Side chain swaps in a minibinder against a filarial Mnd1 homolog

A tryptophan on a long helix marks the middle of the binding site on meiotic nuclear division protein 1 homolog from Filarioidea. The binder, a chain of 64 residues, lays two helices along this site. Every structure and every effect on binding described here comes from computation, not from experiment.

Target sequence: MLELFYESNEFFQMKDLEKIAPKKKGIVPQSVKGITQLLVDEGLVECEKIGTFVCYWAFPSQAVITRKKQLQELDEKIYNLETKLQELKTDVAVAKNGKEATAEREKLQLQINELQTKHETLMKKLEKLSEEGPEAIARLENETAKIRDKANRWTDNIFAAKKWCKKKFNIEEKVLNAQFEIPSELDYLD

Starting binder: MIDDTLLKLMRKGQALAEFLAERAEGDDDEDFQEFLEEMREQWDDAMDSIERYQELLEEFERRS

That tryptophan, the target's Trp154, meets Met10, Gln14, Met39 and Trp43 of the starting binder. Each mutant is built on the best design so far, called the template, and every swap is in the binder.

The first mutant, p.Asp4Asn, alters a first-helix aspartate with no lasting hold on the target. When it comes to this swap, predicted binding stays where it was, and the template stands. Asn4 only grazes the target's Glu46, so the charge here probably matters little.

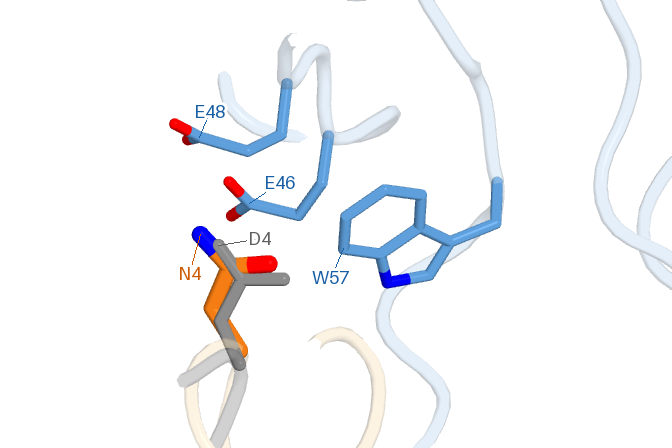
The p.Asp4Asn swap, with the old side chain gray, the new one orange, and target residues Glu46, Glu48 and Trp57 blue. These views use one predicted model apiece and draw its polar contacts as dashes; only those that persist from model to model count as bonds in the text.

In the second helix, p.Ser49Asp replaces a serine hydrogen-bonded to the target's Lys150. This mutant is predicted to be on par with the template and is not kept. Asp49 forms a salt bridge with Lys150 but also approaches the target's Glu143, and attraction and repulsion may cancel.

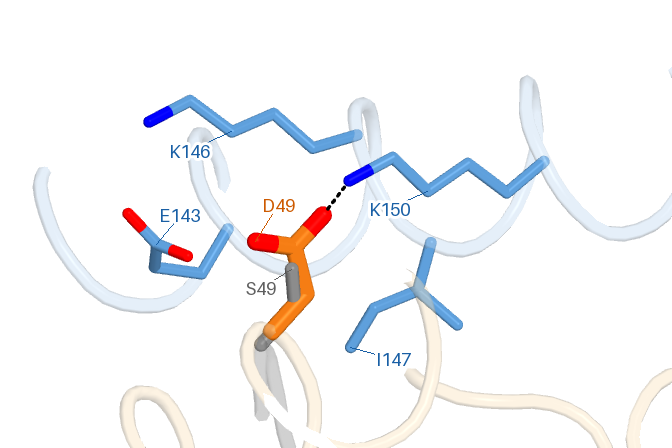
The p.Ser49Asp swap beside target residues Glu143, Ile147 and Lys150.

The next mutant combines p.Asp4Ser, p.Leu20Phe and p.Phe60Tyr. Asp4 has no regular partner, Leu20 rests on the target's Ala161, Cys165 and Phe169, and Phe60 on its Leu122, Leu126 and Ala136. Modelled binding after these swaps is worse than that of the template, so they are dropped. Ser4 stays free and Phe20 keeps the same neighbours, but the binder shifts and Tyr60 hydrogen-bonds to the target's Arg67. Either the added bulk or the new hydroxyl could be responsible.

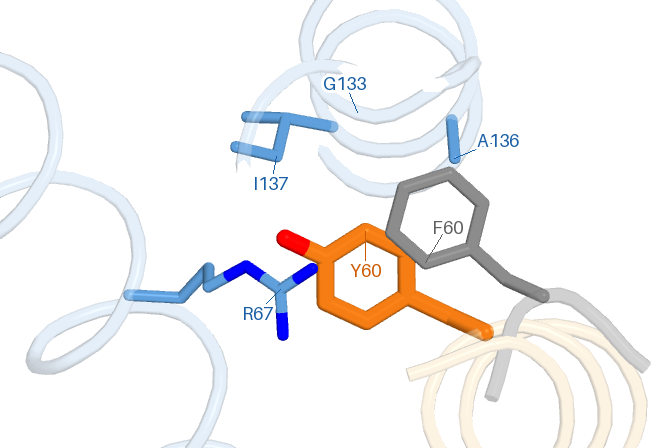
The p.Phe60Tyr swap with target residues Arg67, Ala136 and Ile137.

Near the binder's C terminus, p.Glu61Tyr changes a glutamate lying against the target's Leu122. The prediction: no change in binding, and the template stays. Tyr61 meets the target's Leu2 and Ala63 instead, apparently an even trade of peripheral contacts.

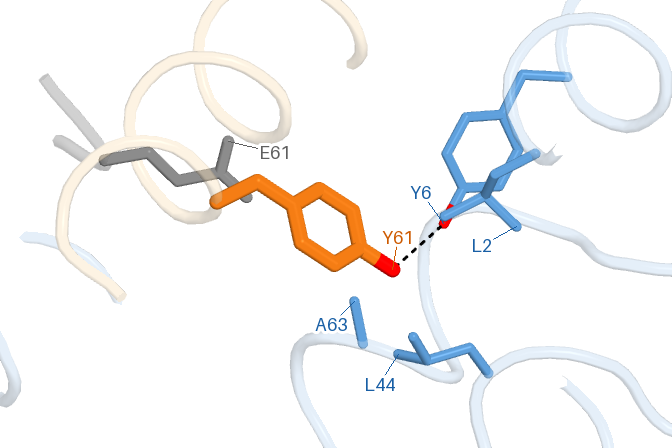
The p.Glu61Tyr swap with target residues Leu2, Tyr6 and Ala63.

Back in the first helix, p.Arg11Tyr replaces an arginine that makes no consistent target contact. The swap has no appreciable computed effect and is set aside. The ring reaches the target's Phe11 and Ile50, which suggests that extra contact outside the main site need not help.

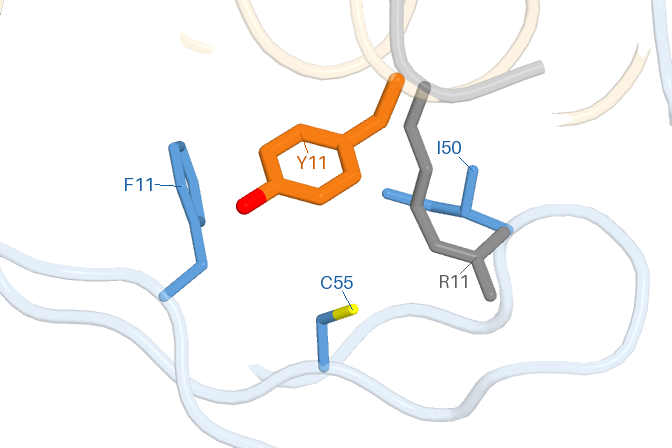
The p.Arg11Tyr swap near the target's Phe11, Ile50 and Cys55.

Another mutant joins p.Leu7Met, p.Leu16Met and p.Gln54Leu. Of the old residues, only Leu16 engages the target, at Ala161 and Phe180. Compared with the template, the set produces equivalent predicted binding and is not retained. Met7 finds the target's Trp57, Met16 extends to its Ile158, Lys162 and Ile182, and Leu54 stays free. The patch around position 16 seems to accept either aliphatic chain.

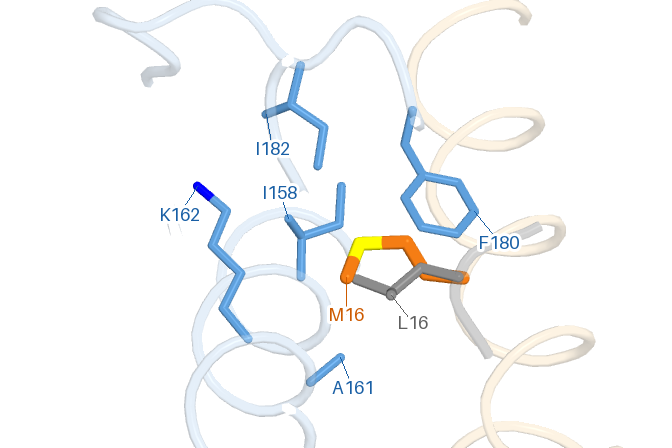
The p.Leu16Met swap among target residues Ile158, Ala161, Phe180 and Ile182.

Next come p.Asp29Glu, p.Ile50Val and p.Tyr53Asp together. Asp29, in the binder's loop, pairs with the target's Lys168. In the second helix, Ile50 leans on the target's Ile147, while Tyr53 covers its Leu140, Glu143 and Ile147. Now, when it comes to this trio, predicted binding gets far better, and the mutant becomes the template.

The longer Glu29 bridges to both Lys167 and Lys168 of the target and lies against its Trp164. Val50 only brushes the target's Ile147, the sole partner left to Asp53. The binder also resettles, bringing its Leu6 onto the target's Trp154 and its Leu20 onto Trp164. Better reach from the loop or the new seating may explain the gain, but this mutant cannot divide the credit among its swaps.

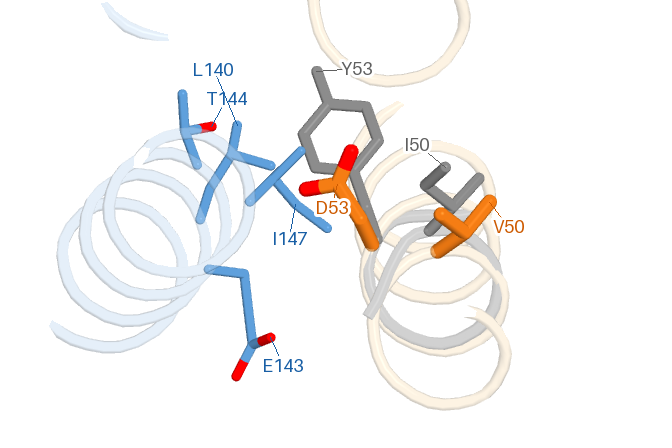
The p.Tyr53Asp and p.Ile50Val swaps facing target residues Leu140, Glu143, Thr144 and Ile147.

On this template, p.Asp45Tyr replaces a second-helix aspartate that forms a salt bridge with the target's Lys150. The mutant is predicted to be a far poorer binder and is discarded. It has no reliable modelled placement, so its contacts cannot be read. Plausibly, a bulky neutral ring is ill suited to a spot facing the target's positive Lys150 and Arg153.

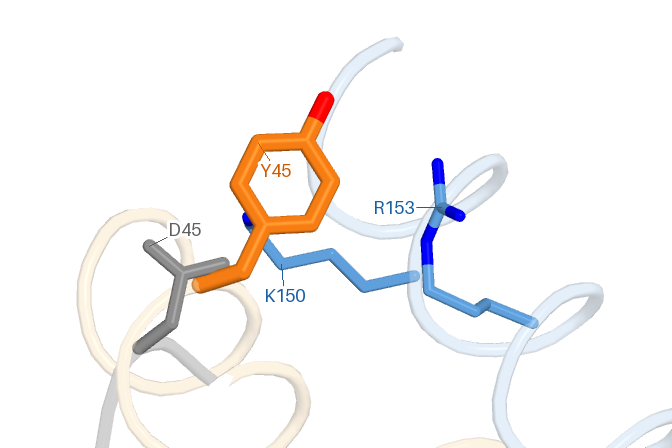
The p.Asp45Tyr swap, laid onto the template's pose, beside target residues Lys150 and Arg153.

The swap p.Phe19Leu changes a first-helix ring that touches the target's Cys165, Ile171 and Phe180. Expected binding afterward is on par with that of the template, which keeps its phenylalanine. Leu19 retains only the Phe180 contact, so a smaller hydrophobic group appears sufficient.

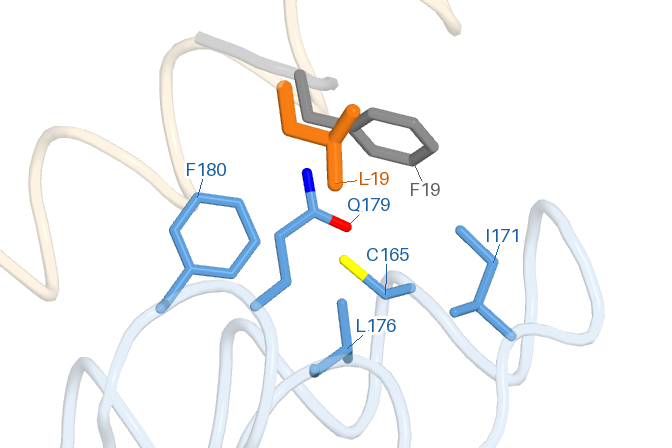
The p.Phe19Leu swap with target residues Cys165, Ile171 and Phe180.

The following mutant carries p.Ala15Thr, p.Asp31Glu and p.Asp45Gly, at positions that meet the target's Phe180, Trp164 and Lys150, respectively. The computed verdict: a far worse binder, which is not kept. Thr15 and Glu31 hold their partners, but Gly45 hardly reaches Lys150, and the loop's salt bridges rearrange. Glycine removes the charge and tends to destabilize helices. Together with the tyrosine result, this casts suspicion on losing Asp45, although the other swaps may contribute.

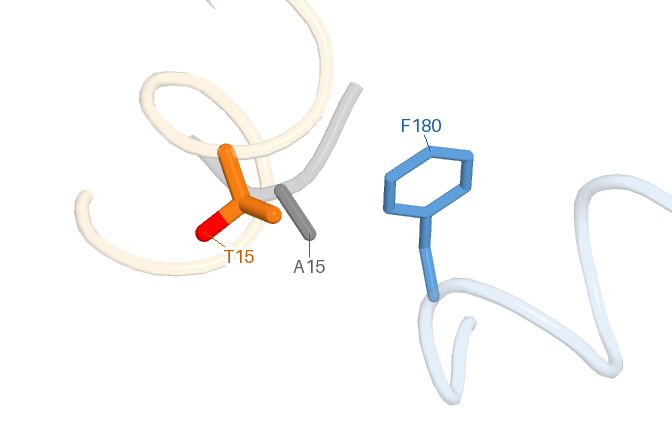
The p.Ala15Thr swap against the target's Phe180.

Now consider p.Asp3Leu, p.Met39Leu and p.Phe60Trp. Asp3 skims the target's Ile147, Met39 sits on its Trp154 and Asn157, and Phe60, in this template, on its Ala63, Ala136 and Ile137. The combination is predicted to be unfavorable and is dropped. Leu3 settles against the target's Phe59 and Ile147, and Leu39 keeps the methionine's partners, but Trp60 makes only glancing contacts. The binder's Asp45 also loses its bridge to Lys150. The indole may be too large for its niche, though its effect is not isolated.

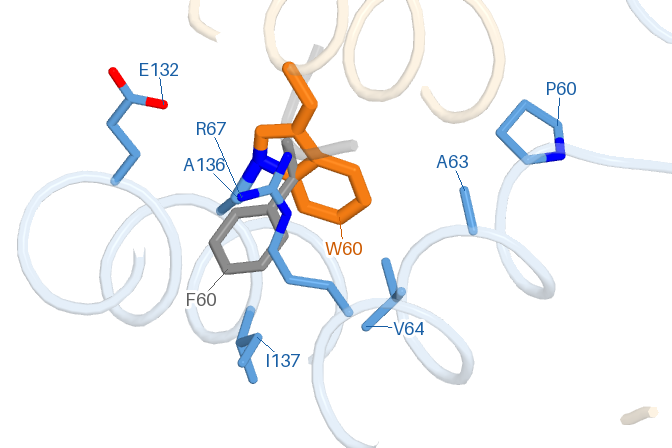
The p.Phe60Trp swap among target residues Ala63, Arg67, Glu132, Ala136 and Ile137.

At the tip of the second helix, p.Arg63Pro replaces an arginine resting on the target's Glu132. Compared with the template, it produces equivalent modelled binding and is not adopted. Pro63 has no lasting target contact. Proline disrupts helices, but so near the chain's end there is probably little to disrupt.

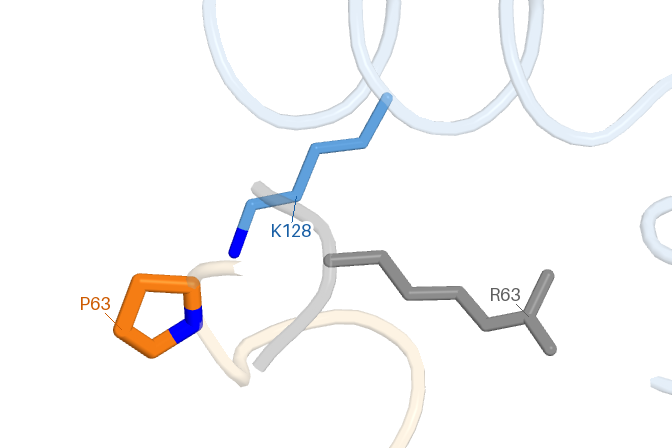
The p.Arg63Pro swap with the target's Lys128.

The swap p.Asp53Tyr returns the starting residue to a position where aspartate touches only the target's Ile147. When it comes to this reversal, predicted binding gets better, and the mutant becomes the template. Tyr53 spreads over the target's Leu140, Glu143, Thr144 and Ile147. It likely buries more nonpolar surface while removing a negative charge near Glu143. The earlier triple mutant therefore seems to have gained despite its aspartate.

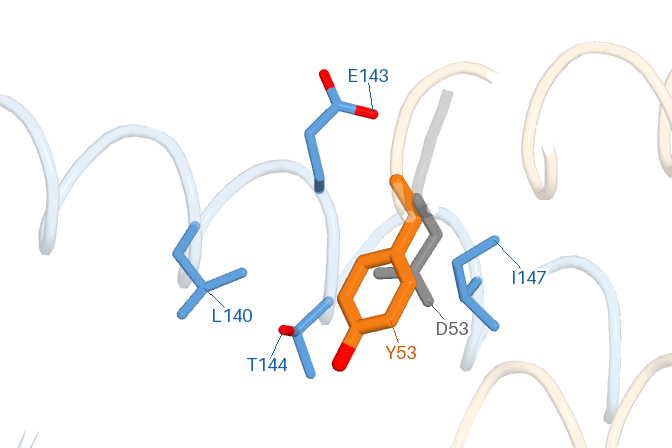
The p.Asp53Tyr swap against target residues Leu140, Glu143, Thr144 and Ile147.

A further mutant groups p.Arg23Leu, p.Asp48Ala and p.Ser49Asp. Arg23 lies on the target's Phe169 and Ser49 on its Lys150, while Asp48 is unengaged. The mutant is expected to be on par with the template, which stands. Leu23 keeps the Phe169 contact, suggesting that the arginine serves mainly through its hydrocarbon stem, and Ala48 stays free. Asp49 again sits between attraction to the target's Lys150 and repulsion from its Glu143.

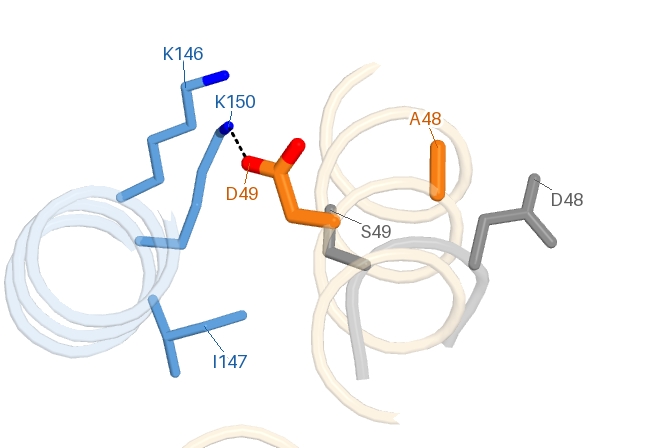
The p.Ser49Asp and p.Asp48Ala swaps near target residues Lys146, Ile147 and Lys150.

Another set comprises p.Lys12Thr, p.Leu20Ile and p.Asp27Glu. Lys12 hydrogen-bonds to the backbone of the target's Glu181, Leu20 nestles among its Ala161, Trp164, Cys165 and Phe169, and Asp27 pairs with its Lys168. Predicted binding after these swaps matches that of the template, so they are not kept. Thr12 meets the target's Ile158 and Ile182, and Ile20 keeps the leucine's neighbours. In the binder's loop, Glu27 and Glu29 disengage while Asp28 takes up Lys168, so neighbouring acids may stand in for one another.

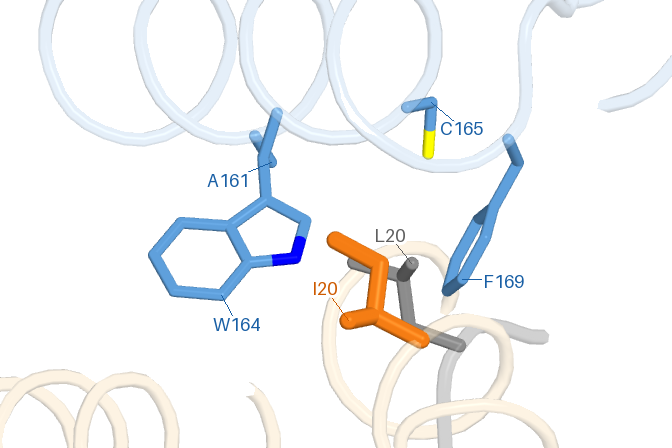
The p.Leu20Ile swap among target residues Ala161, Trp164, Cys165 and Phe169.

The best design overall is the template with Tyr53 restored: MIDDTLLKLMRKGQALAEFLAERAEGDDEEDFQEFLEEMREQWDDAMDSVERYQELLEEFERRS

It differs from the start only by p.Asp29Glu and p.Ile50Val, yet it is predicted to bind far better, with a confidently modelled interface. Neither swap is tested alone, so the credit belongs to the pair.

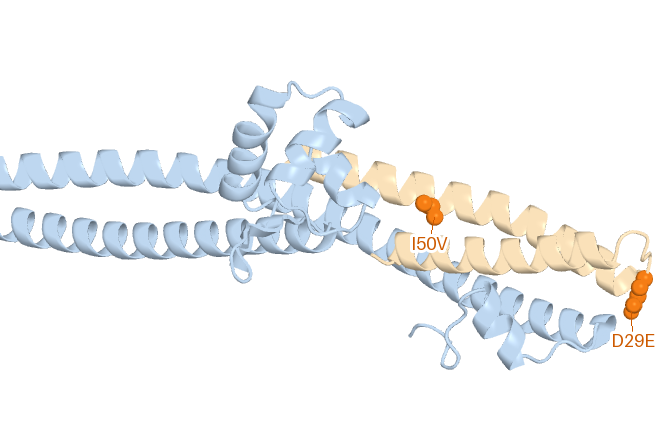
The whole final complex, with the target pale blue, the binder pale orange, and the side chains from p.Asp29Glu and p.Ile50Val as orange spheres.

The predictions favor a binder with a long hydrophobic face and acids placed opposite the target's basic residues. Binder residues Leu6, Met10, Met39 and Trp43 surround the target's Trp154, while Leu20, Phe32 and Phe35 meet its Trp164, although most of these go unvaried. Binder positions 16 and 19, on the target's Phe180, tolerate more than one hydrophobic shape, and position 53 prefers tyrosine to aspartate. For charge, the models favor Asp45 opposite the target's Lys150 and Arg153, and an acidic loop opposite its Lys167 and Lys168, with Glu29 accompanied by the small Val50 in the second helix.

Above all, the predictions argue against giving up the acid at binder position 45. More tentatively, they favor phenylalanine over tyrosine or tryptophan at position 60, and an aliphatic chain at position 20. They offer no reward for tyrosines at peripheral positions 11 and 61, or for a salt bridge at position 49 that brings like charges together.